# Nanobody substitutions at a peptidylprolyl isomerase interface

The target is a peptidylprolyl isomerase from placental mammals.

Target sequence: MGVQVETISPGDGRTFPKRGQTCVVHYTGMLEDGKKFDSSRDRNKPFKFMLGKQEVIRGWEEGVAQMSVGQRAKLTISPDYAYGATGHPGIIPPNATLVFDVELLKLE

Starting nanobody, numbered sequentially along the chain: QLQLVESGGGLVQAGGSMRLSCAASGTIINYPMGWHRQAPGKQRELVAKIIGGSTTYDDSVKGRFTISRDNTKNTVYLQMNSLKVEDTAVYYCAAKNPVDLRGPYWGQGTQVTVSS

Structure prediction before any mutation:
């Protein structure tokens, strides 16, 4: 299935990330059952990554690219676009579908 | 990115206690953090992780080691009690954001030597 993007709050509808731009986001990551495993909001520090550099899991590469600046969205990411059969020991079990609440704050 | 510096290692007798510290160059509030160790000739293995308020331990250290953090000091600790000779290793602090494939970020390591 890949990644499904469901808008929570709209963005500007016109400013979308391009390859080579740095996305500045806040996010909360959850397992499918709602158990939180990570949040930049809990750190009070936005997370940054450069689009198109495979710096983040594939579901983020494709999902955040569909968001406009200011948008907050729920990303539902199938295992093959995340950590697959391997998972991330101690954090994400094998074959886990991940759910992210992501807000695209700005591009740099 | 995030820089990590371990300290607190050294020589200790079996049965003793030691606390390792890992200082971070930036905020680590609720950042997924862990301690790993590597004994001579062995692969690096996870010892303990802390993610938000949740902790996870390798079975070999459960009940003896405690991972904790002080967010005001951007520091993660590993309290090691009832040390055994088999705990002798270089201990590494690690930071790993689950979505961030650039990591994990490692410190330089600190040697812990447990003598009988």
């Amino acid at each position: 299935m890949g990644v499904q993007v469901e808008t929570i709050s709209p963005g500007d509808g016109r400013t979308f990330p391009k390859r080579g731009q740095t996305c500045v986001v806040h996010y909360t990551g959850m397992l499918e059952d709602g158990k939180k495993f990570d949040s930049s909001r809990d750190r009070n520090k936005p997370f940054k990554f450069m689009l198109g550099k495979q710096e983040v899991i594939r579901g983020w590469e494709e999902g955040v690219a569909q968001m406009s600046v200011g948008q907050r969205a729920k990303l539902t990411i199938s295992p093959d676009y995340a950590y697959g059969a391997t998972g991330h020991p101690g954090i994400i079990p094998p074959n886990a579908t991940l759910v992210f609440d992501v807000e695209l704050l700005k591009l740099e | 990115q995030l820089q990590l510096v371990e300290s607190g290692g050294g020589l200790v007798q079996a049965g003793g206690s030691m606390r390792l510290s890992c200082a971070a160059s930036g905020t680590i509030i609720n950042y997924p953090m862990g301690w790993h160790r590597q004994a001579p000739g062995k692969q690096r293995e996870l010892v303990a992780k802390i993610i938000g308020g949740s902790t996870t331990y390798d079975d070999s250290v459960k009940g003896r080691f405690t991972i904790s953090r002080d967010n005001t000091k951007n520091t993660v600790y590993l309290q090691m009690n009832s040390l055994k000779v088999e705990d002798t290793a270089v201990y590494y602090c690690a930071a790993k954001n689950p979505v961030d494939l650039r990591g994990p970020y490692w410190g330089q390591g600190t040697q812990v030597t447990v003598s009988s």

All structures and binding effects here are computed predictions, with no experiment to confirm them.

## Round 1: P98L and D100F

Together, P98L and D100F in the binder's CDR3 loop lower predicted affinity. In the parent sequence, P98 nestles against target F37, D38 and I91 and makes a backbone hydrogen bond to target Y83, while binder D100 rests on target F47. The variant cannot be placed reliably. Losing proline's rigidity or adding bulk may disturb the loop, but the effects cannot be separated.

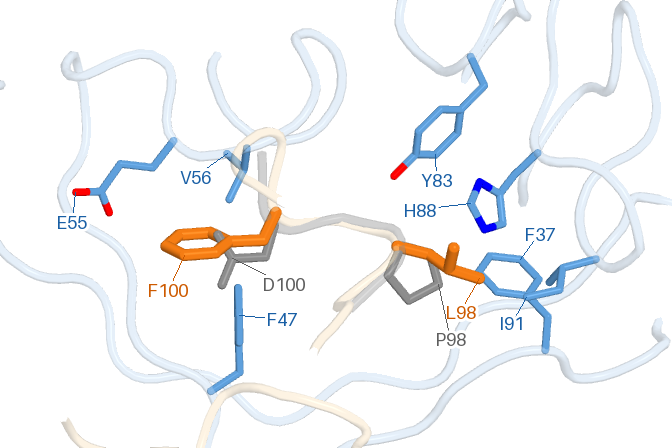
P98L and D100F near target F37, F47, Y83 and I91, with old side chains in gray, new ones in orange and target residues in blue. In every panel, a dashed line is a polar contact in that particular model; the description keeps to bonds found in a majority of the models.

## Round 2: L101I

L101I, also in CDR3, is expected to hurt binding. The leucine lies against target E55, V56 and I57, and its backbone hydrogen-bonds to that of E55. With isoleucine, the binding geometry is uncertain. The two are equal in size, so isoleucine's branching closer to the backbone may be the difficulty.

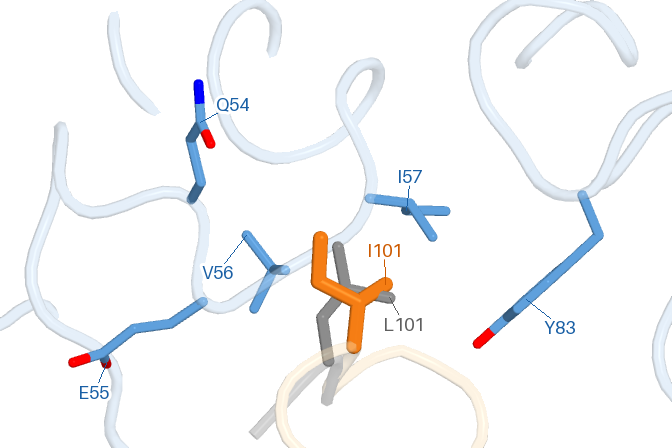
L101I beside target E55, V56 and I57.

## Round 3: V99I and L101Y

Predicted affinity is lower with V99I and L101Y. Binder V99 occupies an aromatic pocket lined by target F47, W60 and F100, while binder L101 covers target E55 through I57. Both replacements are larger and could crowd the interface, though no dependable structure shows this. The starting design remains the parent sequence.

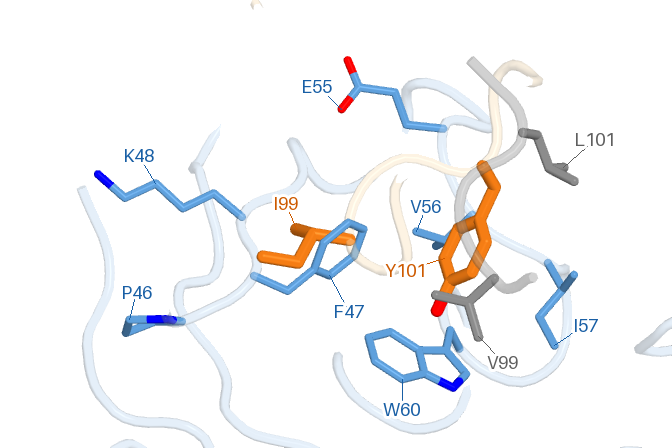
V99I and L101Y laid onto the earlier design's pose, near target F47, E55, V56 and W60.

## Round 4: N30F and K49E

N30F in CDR1 and K49E in CDR2 leave predicted affinity about the same. Binder N30 touches target D42, and phenylalanine also reaches target R43. At position 49, lysine's hydrogen bond to the backbone of target P89 disappears, and glutamate only grazes that loop. A gain and a loss may cancel, and neither substitution is kept.

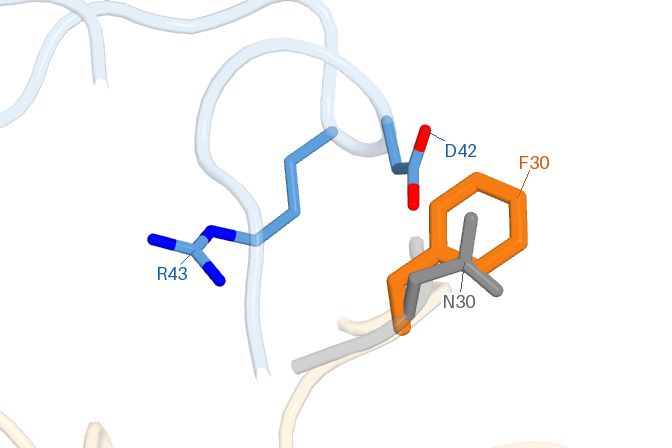
N30F beside target D42 and R43.

## Round 5: N30Q and K49I

With N30Q and K49I, predicted affinity is higher. Glutamine extends the contact with target D42 to R43. Isoleucine trades lysine's hydrogen bond for contact with target G90 and I91, a nonpolar patch that plausibly suits it. Elsewhere, binder I51 reaches target F37, and binder V99 meets target Y27 but loses a backbone hydrogen bond to target I57. Neither substitution can be credited alone, and both enter the parent sequence.

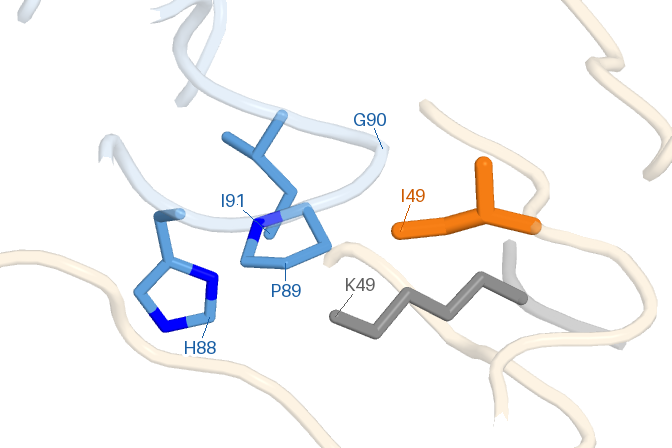
K49I next to target H88, P89, G90 and I91.

## Round 6: Y31W

The CDR1 substitution Y31W lowers predicted affinity. Tyrosine leans on target R43, whereas the tryptophan variant has no well-defined placement. The larger ring may be hard to accommodate in these surroundings, and the parent sequence is unchanged.

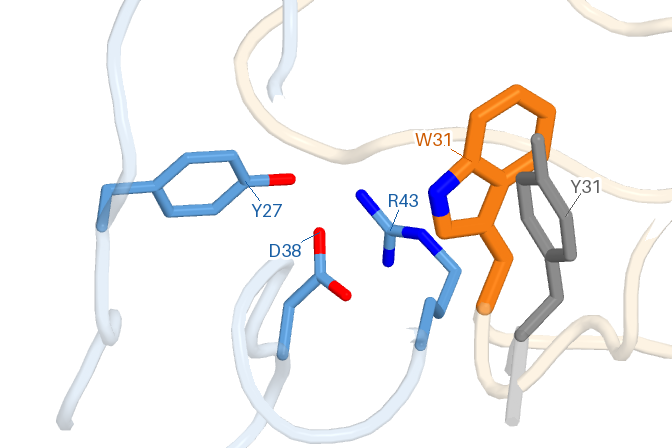
Y31W with target Y27, D38 and R43.

## Round 7: Y31W and N97S

Combining Y31W with N97S in CDR3 gives much higher predicted affinity. The binder shifts, and its W31 lies against target D38 and I91, hydrogen-bonding to D38. At binder position 97, a hydrogen bond to target Y27 gives way to a backbone bond to target H88. Binder Q1 gains target F47 and K48, and binder T27 gains target D42, while binder I49 leaves target G90 and I91.

Only N97S distinguishes this variant from round 6, so serine is expected to help when tryptophan is present, perhaps by making room for the shift. Its effect alongside tyrosine is unknown. Both substitutions are carried forward.

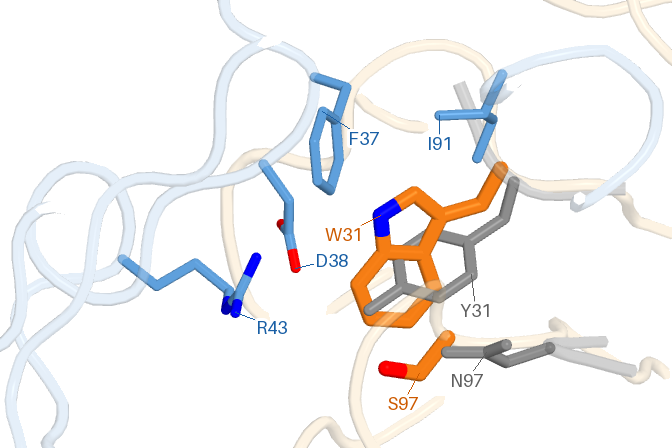
Y31W and N97S, with the old binder laid onto the new pose, near target F37, D38, R43 and I91.

## Round 8: V99F

V99F is expected to hurt binding considerably. Valine contacts target Y27, F47 and F100. Phenylalanine keeps these, adds target V56, I57 and W60, and forms backbone hydrogen bonds to I57 and Y83. However, binder W31 loses its hydrogen bond to target D38, binder P98 leaves that same residue, and binder I29 leaves target K36. Filling the pocket more fully may unseat the rest of the interface.

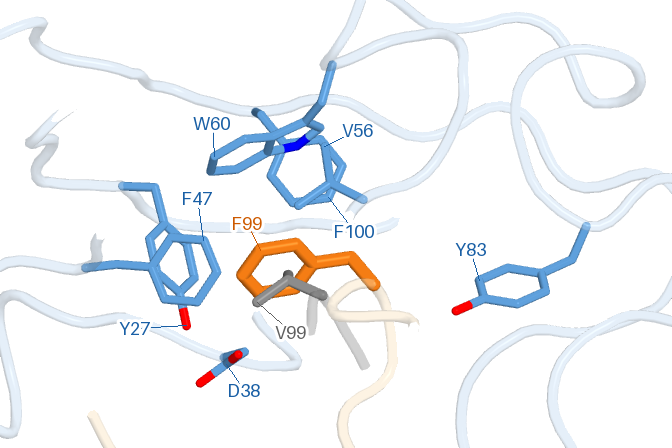
V99F among target Y27, F47, V56, W60 and F100.

## Round 9: V99I and R102Y

Predicted affinity is much lower for V99I with R102Y. Binder R102, in CDR3, forms a salt bridge with target E55 and a hydrogen bond to the backbone of target K48. Neutral tyrosine cannot supply that charge pairing, and isoleucine adds bulk in the aromatic pocket. Either could matter, but the modeled complex is too uncertain to tell.

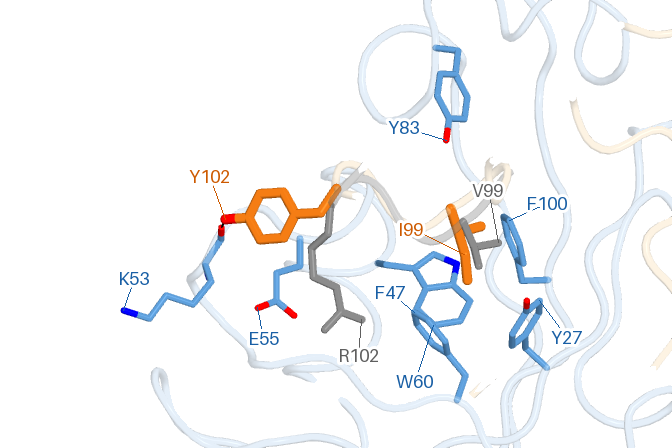
V99I and R102Y near target Y27, F47, E55 and W60.

## Round 10: P32Y and P98S

Replacing two prolines, through P32Y in CDR1 and P98S in CDR3, sharply lowers predicted affinity. Both rings sit against target H88 and I91, and binder P98 also meets target F37 and D38. The variant yields no trustworthy arrangement. These prolines may provide compact surfaces while holding their loops in shape.

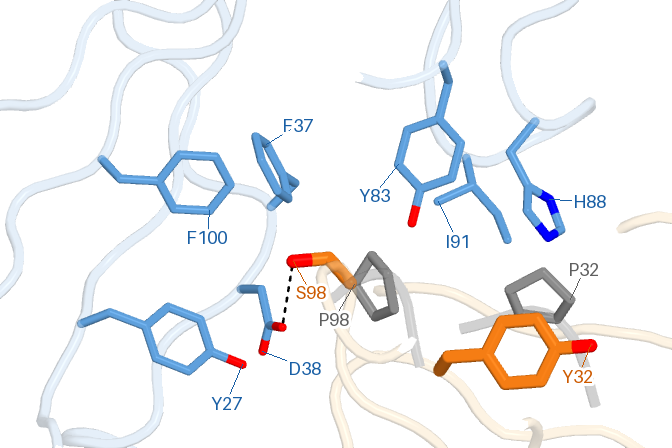
P32Y and P98S near target F37, D38, H88 and I91.

## Round 11: P98T and D100G

P98T and D100G are expected to hurt substantially. They remove the ring that meets target F37, D38, H88 and I91, along with the aspartate beside target F47. The new contacts cannot be assigned with confidence. Losing proline and adding glycine could both make CDR3 too flexible, and the round 7 design remains the parent sequence.

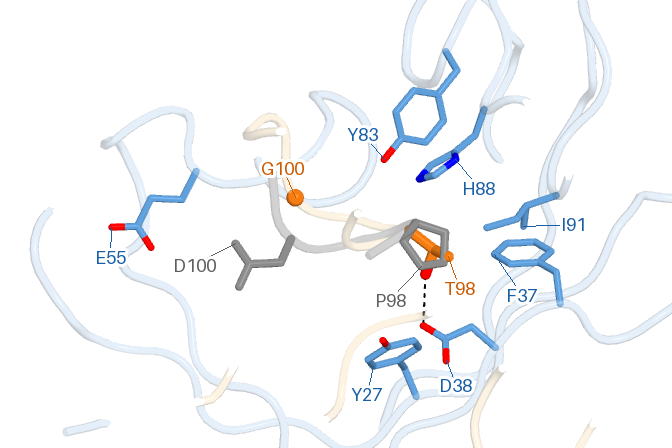
P98T and D100G with target F37, D38, Y83 and H88.

## Round 12: Q30N

Q30N, which restores the starting residue in CDR1, gives higher predicted affinity. Both amides only brush target G90 and I91, and binder W31 loses its hydrogen bond to target D38, so the contacts do not explain the gain. N30 joins the parent sequence.

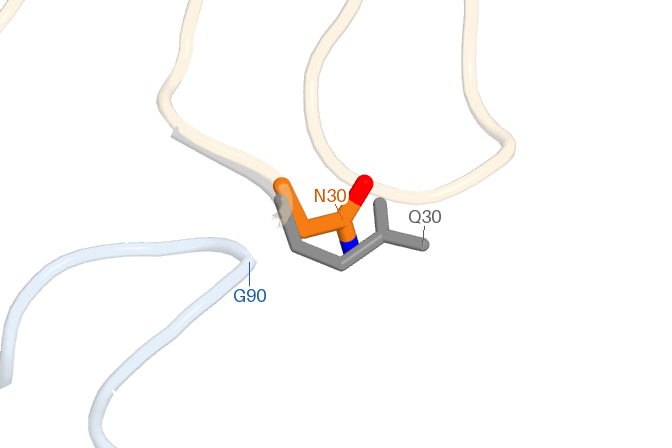
Q30N near target G90.

## Round 13: D100A

With D100A alone, predicted affinity is far lower. Alanine still touches target F47, as aspartate does. Elsewhere, binder Q1 loses packing against target F47 and K48, and binder I29 leaves target K36, although binder W31 and V99 gain contacts. Aspartate's charge or polarity may help position the loop in a way that its direct contact does not reveal.

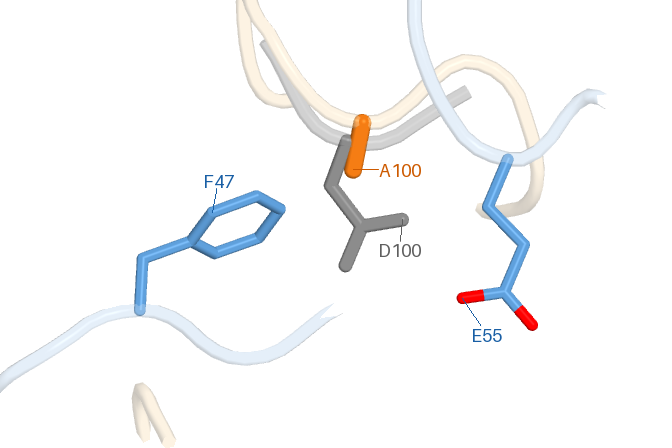
D100A beside target F47 and E55.

## Round 14: G26Y and I29F

The CDR1 pair G26Y and I29F is expected to hurt binding greatly. Tyrosine makes fuller contact with target R43 than glycine does, but position 29 exchanges target K36 and F37 for D38. Between them, binder T27 loses its contact with target D42 and its backbone hydrogen bond to R43. One or both rings may displace this stretch of the loop.

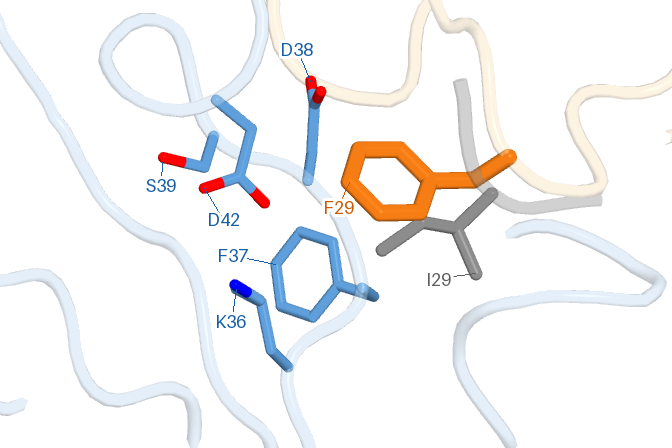
I29F near target K36, F37, D38 and D42.

## Round 15: K96Q

K96Q, near the start of CDR3, lowers predicted affinity. Lysine rests against target H88, which the shorter glutamine scarcely reaches, and binder W31 also loses contact with target I91. Lysine's length may be what suits this site, although its charge could contribute too.

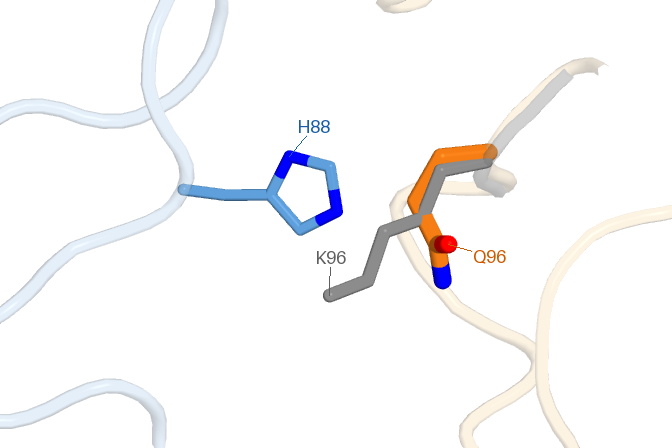
K96Q beside target H88.

## Round 16: I29T and L101R

I29T and L101R together give much lower predicted affinity. Isoleucine contacts target K36 and F37, whereas the smaller, polar threonine only skims F37. Arginine preserves leucine's backbone hydrogen bond and its contacts with target E55 through I57, but loses target Y83. Both substitutions put polar groups at largely nonpolar contacts, so either may be responsible.

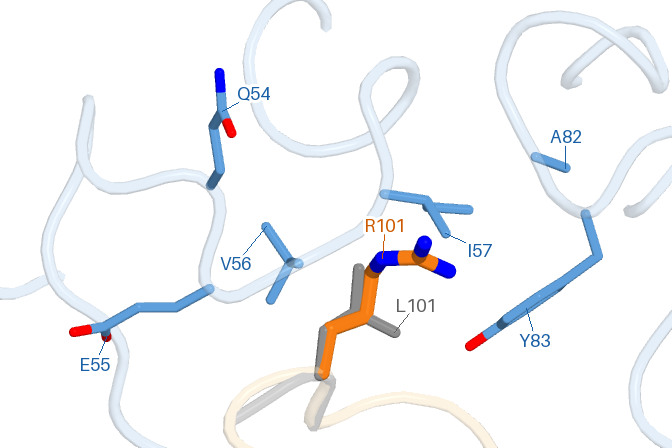
L101R with target E55, V56, I57 and Y83.

## Round 17: N30G and V99L

Predicted affinity is far lower with N30G and V99L. Binder position 30 stays at the fringe of the interface. Leucine retains valine's contacts with target Y27, F47 and W60 and adds V56, I57 and F100, but binder T27 loses its hold on target D42 and R43. As in round 8, a larger pocket residue may disturb CDR1, though glycine's flexibility could also contribute. Neither substitution is kept.

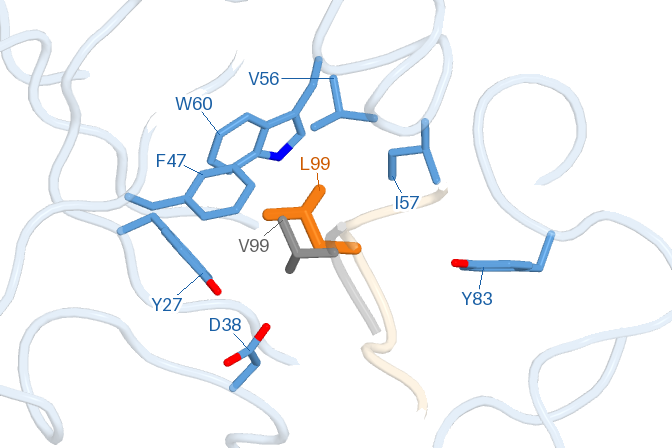
V99L among target Y27, F47, V56, I57 and W60.

## What the predictions favor

The best design comes from round 12. It differs from the start by Y31W, K49I and N97S, and has much higher predicted affinity and a confidently modeled interface.

Final sequence: QLQLVESGGGLVQAGGSMRLSCAASGTIINWPMGWHRQAPGKQRELVAIIIGGSTTYDDSVKGRFTISRDNTKNTVYLQMNSLKVEDTAVYYCAAKSPVDLRGPYWGQGTQVTVSS

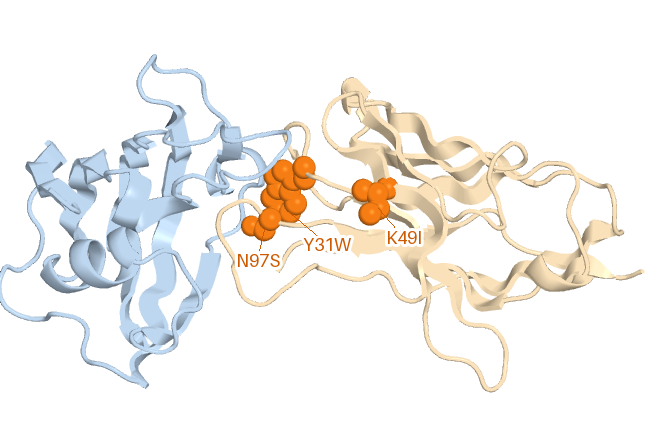
The whole final complex, with the target in pale blue, the binder in pale orange and side chains that differ from the start as orange spheres.

The predictions favor a compact CDR3 at the center of the interface. Binder P98 supplies a rigid ring against target F37, H88 and I91. Binder V99 places a small hydrophobic group among target Y27, F47 and W60, and binder L101 covers target V56, I57 and Y83. Around this core, the favored binder residues are aspartate at 100, lysine at 96 against target H88, and arginine at 102 paired with target E55. The evidence for P98 and R102 comes only from double substitutions.

In CDR1, the models favor hydrophobic I29 against target K36 and F37, proline at 32, and asparagine over glutamine at 30. Tryptophan at 31 is favored when accompanied by the small serine at 97. The role of binder I49 is less clear, since its contacts disappear when the binder shifts.

The changes to avoid are enlarging binder V99, replacing L101 or the interface prolines, stripping away D100's carboxylate, and putting aromatic rings at both 26 and 29. In these predictions, extra contacts at one site are a poor trade when CDR1 and CDR3 no longer fit the target together.